The target here is the SUMO-conjugating enzyme UBC9-A from the parasitic worm Trichinella. UBC9 enzymes hand the small protein SUMO on to other proteins.

Target sequence: MDRRSSGALLPRPLKRRDGTFDKSTWECFVSGPKDSPWEGGIFKVYVGYDSSANQSTSLPKQIWFDPPLMHPNVYSNGIINLSVLNGYDVVNLNDILTCVQDMLAEPNLDIVANATMHHLYVKDREAYNNYVRNLTTAYNESTKLPR

The binder is a 94-residue helical minibinder.

Starting design: MTIEEAIERIRARFERLKERFEREGPKPDDFEEIAELFESFETLLKDDPISEEASYFIFQVKLLKGKKNISATIKVLLALLEAFIDFLEERVRQ

Backbone model:
Amino acid sequence: MDRRSSGALLPRPLKRRDGTFDKSTWECFVSGPKDSPWEGGIFKVYVGYDSSANQSTSLPKQIWFDPPLMHPNVYSNGIINLSVLNGYDVVNLNDILTCVQDMLAEPNLDIVANATMHHLYVKDREAYNNYVRNLTTAYNESTKLPR
Amino acid sequence: MTIEEAIERIRARFERLKERFEREGPKPDDFEEIAELFESFETLLKDDPISEEASYFIFQVKLLKGKKNISATIKVLLALLEAFIDFLEERVRQ
Repeated sequence: MDRRSSGALLPRPLKRRDGTFDKSTWECFVSGPKDSPWEGGIFKVYVGYDSSANQSTSLPKQIWFDPPLMHPNVYSNGIINLSVLNGYDVVNLNDILTCVQDMLAEPNLDIVANATMHHLYVKDREAYNNYVRNLTTAYNESTKLPR
Repeated sequence: MTIEEAIERIRARFERLKERFEREGPKPDDFEEIAELFESFETLLKDDPISEEASYFIFQVKLLKGKKNISATIKVLLALLEAFIDFLEERVRQ
């Protein structure tokens, strides 16, 4: 059985509109975990560091989905609550992206960033799963082609 | 009127929509009615950070309109709106 190192994680520095690179912000992609309602999704996530920080040893300043992803640990504007990293031994960018992928499969219920999604997850898991599947399908269509 | 009373009025509108959907199935205007209910909360809660969730759910309703399996999609959106209202009611009463 093949061992997957990180799924579909393709980090690269953010390219600005003028063609230069913002070396403090990384454009990444996270695949939806297998056996989750996110399965089949490819989600664009950005990891931003303080521009004055040593990125190889620093925690990120901000992590976010763009377009915004509706999830219990993700604010409605797409920003991930960084407390999801608690308990992870974060050494590099791949560790962060692994944590984000794990978060999709298993929300941290002690962290409420999107109150409605948290409530739905806790109170009506079937409805949560169905909504997430619809969202994942719509998200993939947006990522492939503008509609 | 109080915020709690306003939430109760919007809940009543939601319940009428939910009952009609359960009895008669989807209608073309259901997406707009769901969006209008979220808009009512967006306006009511304009100074509350949760209004940002309502704003994005309005966008989601519009994004999902016209997708296949209309009845299942409306059912999912009604569950989402119910969860939003349930959370607000729990928060107000705590």

Every structure and every binding effect below was computed; none was measured in a lab.

In the predicted complex, the starting design uses two helices and the loop between them. On helix 3, the binder's E53 packs against the target's N114 and A115, and its side chain hydrogen-bonds to the backbone of A115 and T116 and to T116 itself. Further along, Y56 packs on the target's P68 and M70 and hydrogen-bonds to the backbone of P68, F57 packs on M70 and T116, and Q60 hydrogen-bonds to Y131. In the loop, K67 forms a salt bridge with the target's E141. Helix 4 adds a mostly greasy strip: V76 and L80 against Y131, A83 against L120, F84 against T116, and F87 against A115 and H119, with D86 also resting on H119.

Each variant below is compared with the parent, meaning the best design so far. Try guessing each result from the mutations before reading on.

### Variant 1: E52S and K67L

In simulations of the complex with the target, the E52S/K67L variant was predicted to bind less favorably than the parent, so the starting design stayed the parent. On helix 3, E52 had only grazed the target's S76, while S52 hydrogen-bonded to it. In the loop, K67 gave up its salt bridge with E141, and L67 packed on N134, T137 and A138 instead. Losing that charge pair may have outweighed the new contacts.

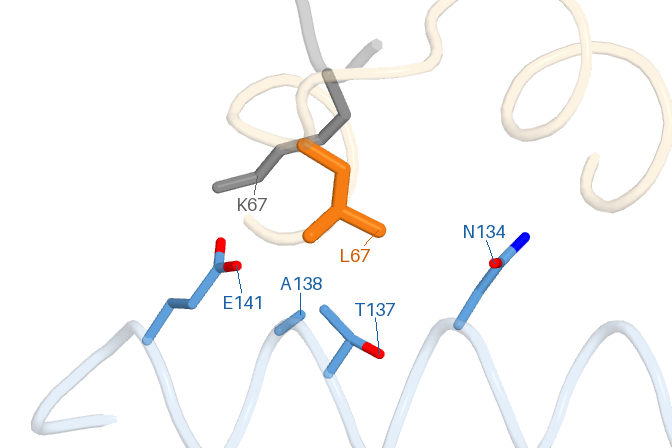
Close-up of K67L with the target's N134, T137, A138 and E141; the old side chain is gray, the new one orange and the target's residues blue. In every panel, a dashed line is a polar contact in that particular model; the description keeps to bonds found in a majority of the models.

### Variant 2: Q60Y and F84T

In the Q60Y/F84T variant, the binder's predicted hold on the target was far weaker, and the parent stayed put. On helix 3, Q60 had hydrogen-bonded to the target's Y131; on helix 4, F84 had packed on T116. With both changed, the prediction gave no dependable placement, so there are no new contacts to read. Threonine is much smaller than phenylalanine, so lost packing at 84 is a plausible contributor, but the two mutations can't be separated.

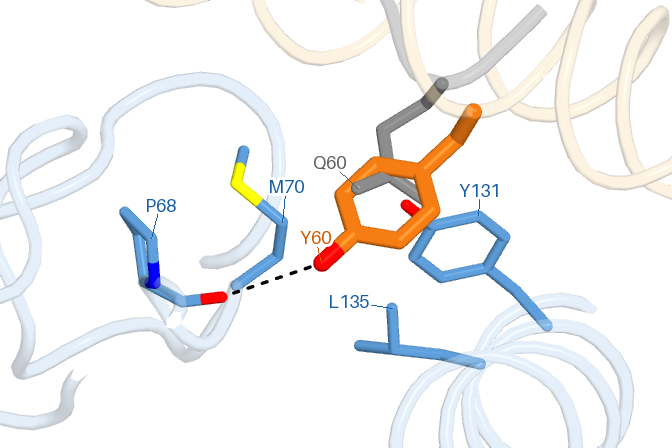
Close-up of Q60Y with the target's P68, M70, Y131 and L135.

### Variant 3: I50E and Q60R

For the I50E/Q60R variant, the predicted strength of binding shrank a great deal, so the parent was kept. I50, on helix 3, had made only light contact with the target's A115, and Q60 had its hydrogen bond to Y131. The variant's pose was too uncertain to show what replaced them. Both mutations put a charge where there had been none, which may have been costly, though which one mattered more is unknown.

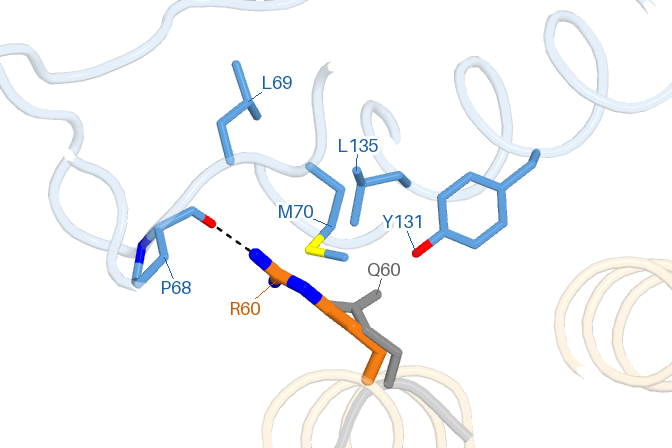
Close-up of Q60R with the target's P68, L69, M70, Y131 and L135.

### Variant 4: E53R and F57Q

Taken alone, the E53R/F57Q variant may well bind the target much less tightly than the parent, according to the prediction, and it was not carried forward. Both positions are on helix 3. E53 had supplied the hydrogen bonds to A115 and T116, and F57 had packed on M70 and T116. No reliable pose came back. Arginine reverses the charge at 53, and glutamine swaps an aromatic ring for a polar chain at 57; either could have hurt.

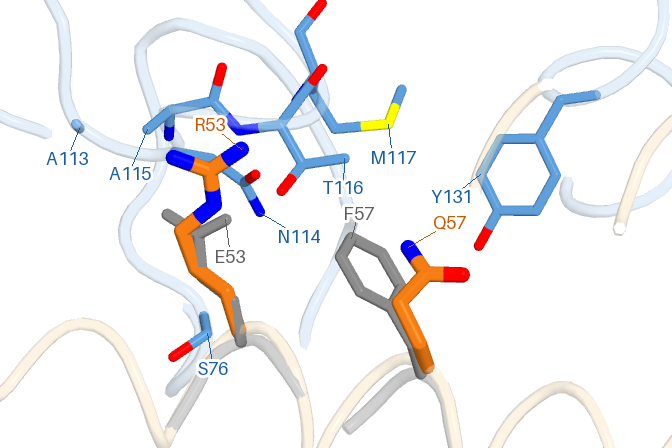
Close-up of E53R and F57Q, with the variant laid onto the earlier design's pose, beside the target's S76, A113, N114, A115, T116, M117 and Y131.

### Variant 5: E53T and L63F

The E53T/L63F variant, set against the parent, was predicted to be a far weaker binder of the target, so the parent held. E53 had the same packing and hydrogen bonds as before, while L63, also on helix 3, had only brushed the target's A138. The binding pose could not be settled for the variant. Threonine is shorter than glutamate and carries no charge, so it probably couldn't replace E53's contacts. Phenylalanine's share is unclear.

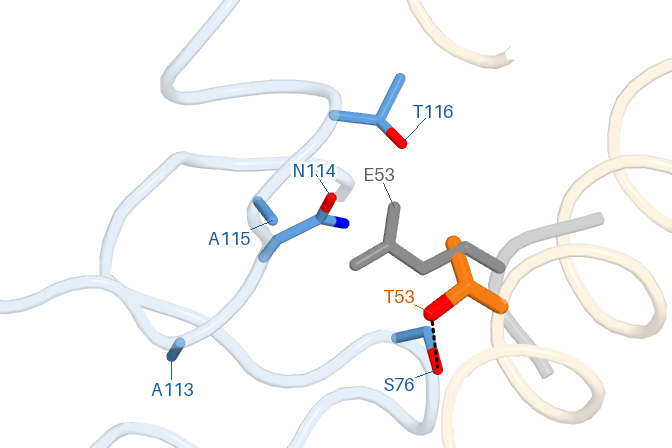
Close-up of E53T with the target's S76, A113, N114, A115 and T116.

### Variant 6: E53T and A83L

In simulations of the complex with the target, the E53T/A83L variant was predicted to bind far less favorably than the parent, which therefore stayed in place. This paired the same threonine with a different partner: A83, on helix 4, had packed on the target's L120. Again the predicted placement was unreliable. The short, uncharged threonine remains a reasonable suspect, but leucine is also bulkier than alanine, and crowding may have added to the trouble.

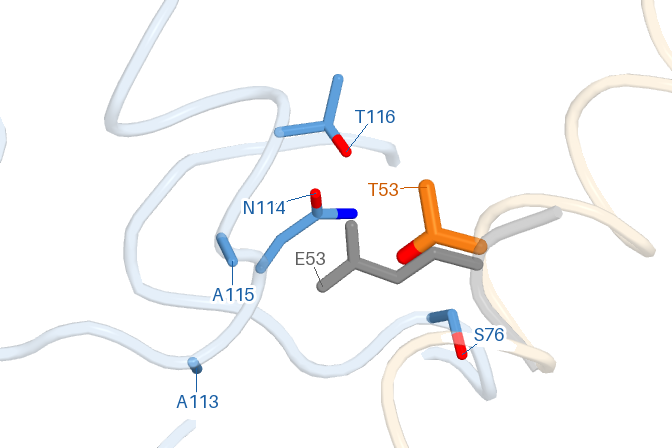
Close-up of E53T, with the variant laid onto the earlier design's pose, beside the target's S76, A113, N114, A115 and T116.

### Variant 7: E53Q and L80I

In the E53Q/L80I variant, the binder's predicted hold on the target was far weaker, and the parent was unchanged. Both swaps look mild. Glutamine is about as long as glutamate but uncharged, and isoleucine is as greasy as the leucine that had packed on Y131 from helix 4. Even so, the pose was no longer well defined. Loss of the negative charge at 53 may be part of the reason; the role of L80I can't be isolated.

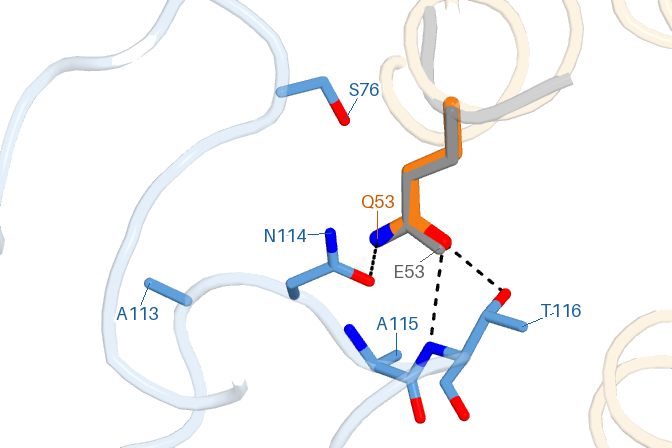
Close-up of E53Q with the target's S76, A113, N114, A115 and T116.

### Variant 8: L80K and E90V

For the L80K/E90V variant, the predicted strength of binding shrank sharply, so the parent was retained. Both positions are on helix 4. L80 had packed on the target's Y131, and E90 had made slight contact with H119 and K123. No trustworthy arrangement emerged for the variant. A charged lysine in place of a greasy leucine is the likelier problem, though valine also removed a negative charge close to the target's K123.

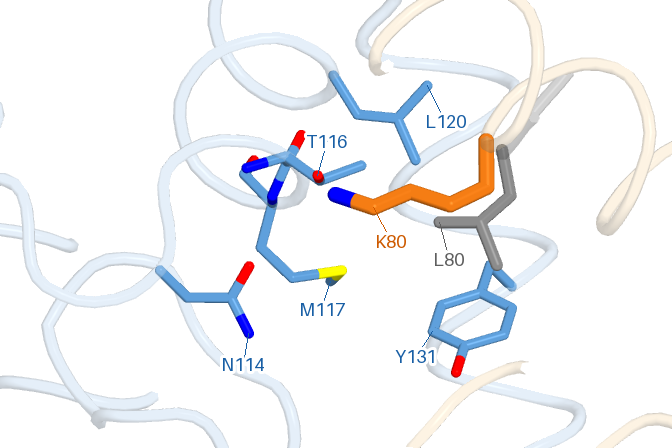
Close-up of L80K, with the variant laid onto the earlier design's pose, beside the target's N114, T116, M117, L120 and Y131.

### Variant 9: E52S and S55T

Taken alone, the E52S/S55T variant may well bind the target more tightly than the parent, according to the prediction, and it became the new parent. S52 hydrogen-bonded to the target's S76, which E52 had only skimmed. Position 55, also on helix 3, had no steady target contact before or after. Nearby, Y56 picked up packing on S76 and N77 but lost its hydrogen bond to the backbone of P68, and L64 now packed on N134. The small polar serine seems to suit S76, but the pair was tested together.

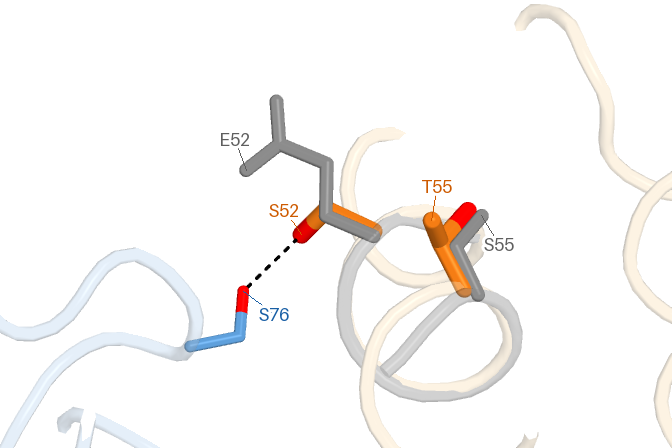
Close-up of E52S and S55T with the target's S76.

### Variant 10: L64A and D86W

The L64A/D86W variant, set against the new parent, was predicted to be a far weaker binder of the target, and it was dropped. L64, on helix 3, had been packing on the target's N134, and D86, on helix 4, on H119. Neither replacement could be placed with any certainty. Alanine has less side chain to pack with, while tryptophan is far larger than aspartate and uncharged. Either change could be to blame.

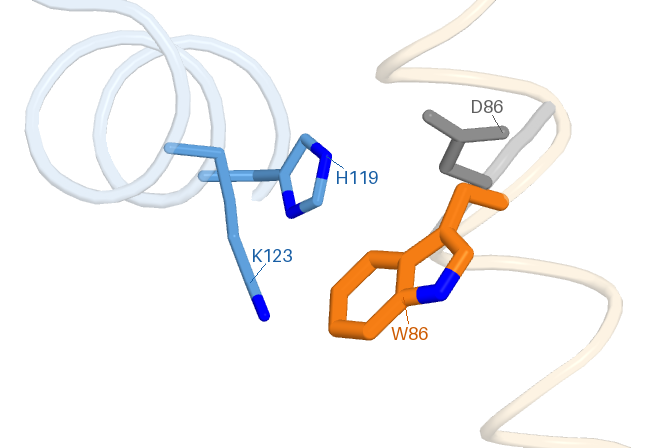
Close-up of D86W with the target's H119 and K123.

### Variant 11: E53M and Q60M

In simulations of the complex with the target, the E53M/Q60M variant was predicted to bind far less favorably than the parent, so nothing was carried forward. E53 still had its hydrogen bonds to A115 and T116, and Q60 its hydrogen bond to Y131. Methionine has a long chain, but it can't take over side-chain hydrogen bonds like these, which probably explains some of the loss. The variant's own pose was too unsure to confirm it.

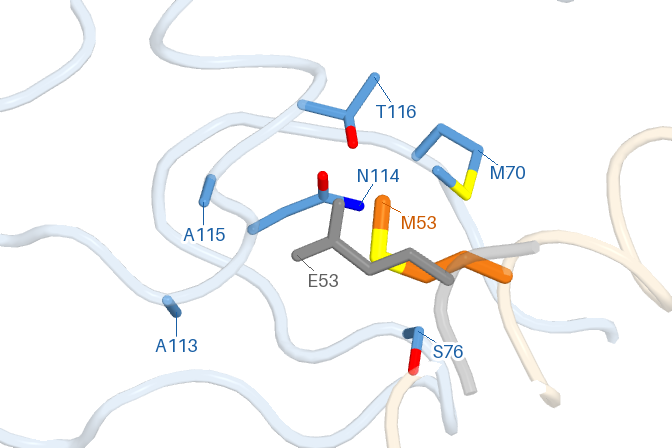
Close-up of E53M with the target's M70, S76, A113, N114, A115 and T116.

### Variant 12: Q60E and L63R

In the Q60E/L63R variant, the binder's predicted hold on the target was stronger, and this became the new parent. On helix 3, E60 kept the hydrogen bond to the target's Y131. R63 still packed on A138 and added a hydrogen bond to N134. L80 gained packing on L120, while Y56 lost its packing on P68, S76 and N77. A long, polar arginine seems able to use N134 where leucine could not, though credit can't be split between the two mutations.

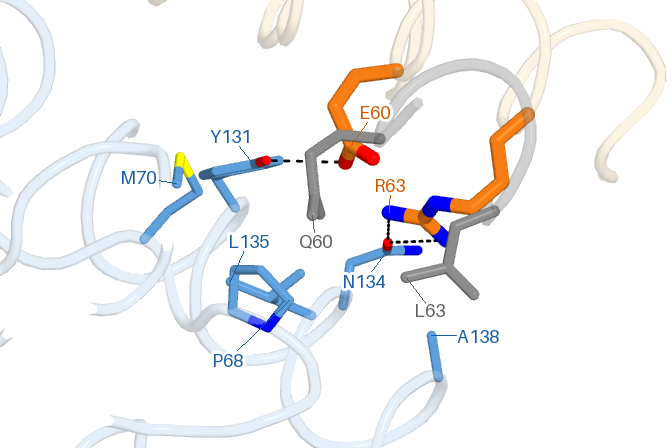
Close-up of L63R and Q60E with the target's P68, M70, Y131, N134, L135 and A138.

### Variant 13: A83Y and F87L

For the A83Y/F87L variant, the predicted strength of binding shrank greatly, and the parent stayed. Both positions are on helix 4. A83 had packed on the target's H119 and L120, and F87 on A115. The new pose couldn't be trusted. Tyrosine is much larger than alanine and may not have fitted, while leucine gave up the aromatic ring at 87.

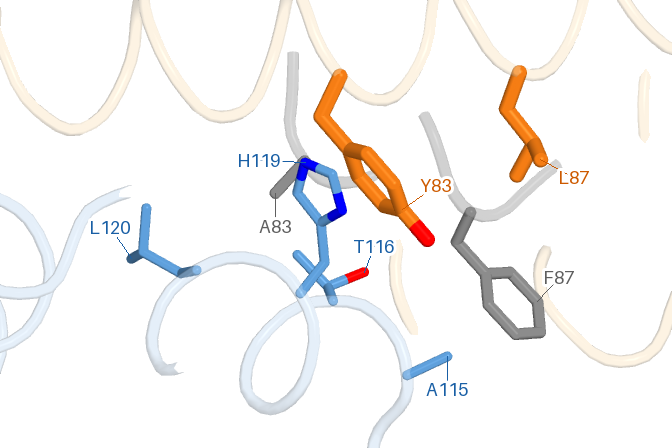
Close-up of A83Y and F87L with the target's A115, T116, H119 and L120.

### Variant 14: F57Y and F87Y

Taken alone, the F57Y/F87Y variant may well bind the target much less tightly than the parent, according to the prediction, so it was set aside. This time the pose was readable. Y57 packed on M70 and T116 and hydrogen-bonded to N114; Y87 packed on A115 and H119. Elsewhere, R63 lost its hydrogen bond to N134, L80 its packing on L120, and A83 its packing on H119. Those losses may matter, but the contacts don't really account for so large a drop.

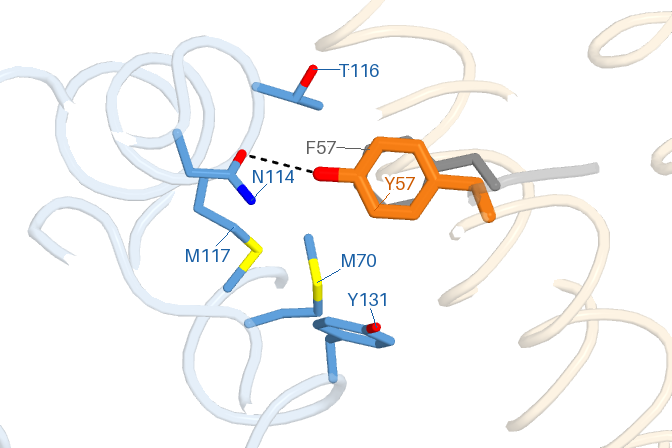
Close-up of F57Y with the target's M70, N114, T116, M117 and Y131.

### Variant 15: E53D and L80F

The E53D/L80F variant, set against the parent, was predicted to be a far weaker binder of the target, and the parent held. Aspartate keeps the negative charge of E53 but is shorter, so it may not have reached the same partners at A115 and T116. L80, on helix 4, had been packing on L120 and Y131, and phenylalanine is bulkier. No firm pose was available to tell the two effects apart.

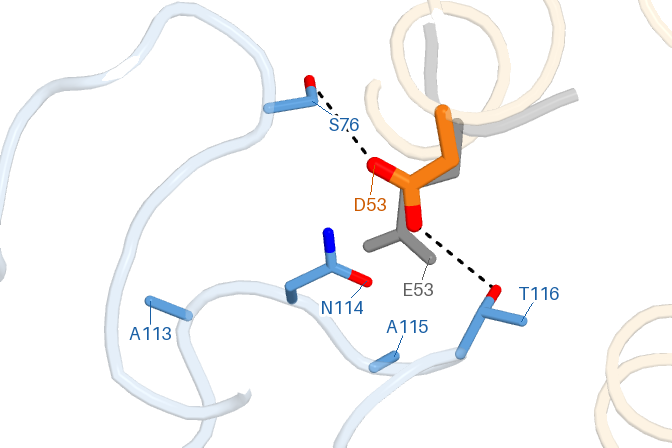
Close-up of E53D with the target's S76, A113, N114, A115 and T116.

### Variant 16: V76K and A83I

In simulations of the complex with the target, the V76K/A83I variant was predicted to bind far less favorably than the parent, which was kept. On helix 4, V76 had packed on the target's Y131, and A83 on H119 and L120. The predicted placement fell apart. Lysine brings a charge to a greasy contact, and isoleucine adds bulk where alanine had fitted; both are plausible causes.

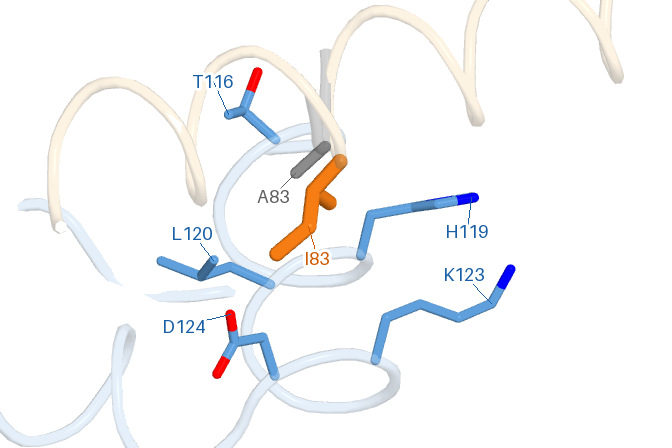
Close-up of A83I, with the variant laid onto the earlier design's pose, beside the target's T116, H119, L120, K123 and D124.

### Variant 17: F84K and D86V

In the F84K/D86V variant, the binder's predicted hold on the target was far weaker, so the parent did not change. Both positions are on helix 4. F84 had by now only a light touch on the target's T116, and D86 packed on H119. The variant gave no pose worth interpreting. Swapping an aromatic ring for a charged chain at 84 is a likely cost, and valine also removed the negative charge at 86.

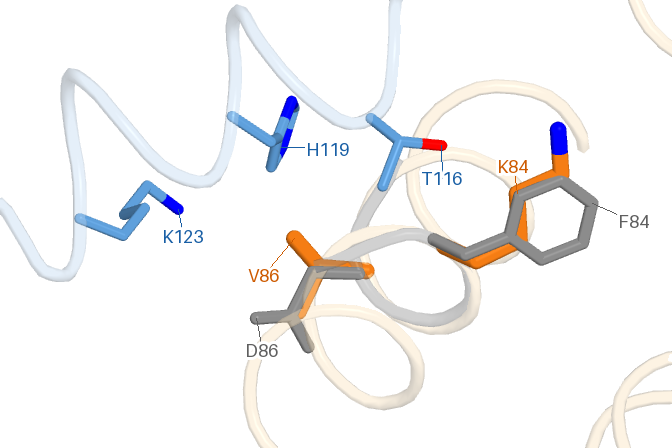
Close-up of D86V and F84K, with the variant laid onto the earlier design's pose, beside the target's T116, H119 and K123.

### Variant 18: K67L and E90D

For the K67L/E90D variant, the predicted strength of binding grew, and it replaced the parent. In this parent, K67 had no steady target contact, so leucine had no salt bridge to give up, and L67 packed on A138 and S142. On helix 4, E90's salt bridge with K123 gave way to D90 packing on and hydrogen-bonding to H119. The whole pose also shifted. E53 gained packing on S76, and Y56 on S76 and N77, while S52 lost its hydrogen bond to S76, E60 its hydrogen bond to Y131, and Y56 its packing on M70. With so much moving, neither mutation can claim the gain.

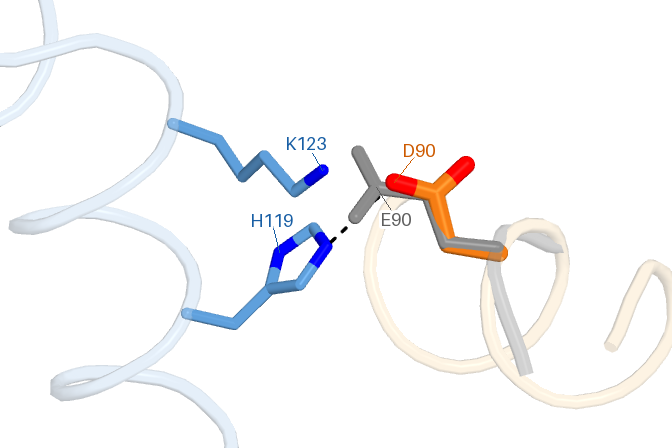
Close-up of E90D, with the old binder laid onto the new pose, beside the target's H119 and K123.

### Where it ended up

That last variant was the best design overall. It carries E52S, S55T, Q60E, L63R, K67L and E90D, and is predicted to bind far more strongly than the starting design.

Final design: MTIEEAIERIRARFERLKERFEREGPKPDDFEEIAELFESFETLLKDDPISSEATYFIFEVKRLKGLKNISATIKVLLALLEAFIDFLEDRVRQ

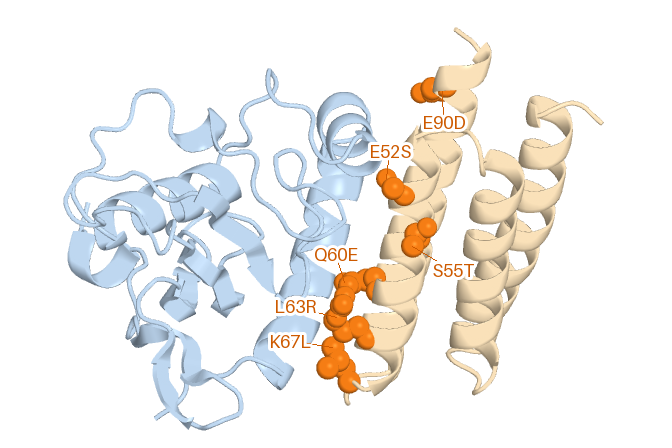
The whole final complex, with the target pale blue, the binder pale orange, and the side chains that differ from the start shown as orange spheres.

### What this target wants from a binder

The predictions favor glutamate at 53 above all. It serves the target's N114, A115 and T116, and arginine, threonine, glutamine, methionine and aspartate were all predicted to do far worse there. Each came with a second mutation, so the case is strong but not airtight. Both negative charge and length appear to matter.

They also favor a greasy, well-fitted surface around it: phenylalanine at 57, 84 and 87 facing M70, A115, T116 and H119, with valine at 76 and leucine at 80 against Y131. Lysine at 76, 80 or 84 went with large predicted losses. So did subtler swaps, such as tyrosine at 57 and 87 or isoleucine at 80. Position 83 seems to want to stay small beside L120, since leucine, tyrosine and isoleucine all fared badly in their pairs.

The edges were more forgiving. Glutamate at 60 and arginine at 63 were accepted together, whereas tyrosine, arginine and methionine at 60 were not, in their own pairings. Near H119 and K123, an acidic residue at 90 looks suitable, and aspartate at 86 is the safer choice over tryptophan or valine. Leucine at 67 depended on context: it came with a predicted loss when lysine held a salt bridge to E141, and with a predicted gain once that bridge was gone.

What to avoid, on these predictions, is placing lysine in the greasy strip, adding bulk at 83, or replacing E53. Since every variant changed two positions, single mutations would be the natural next check.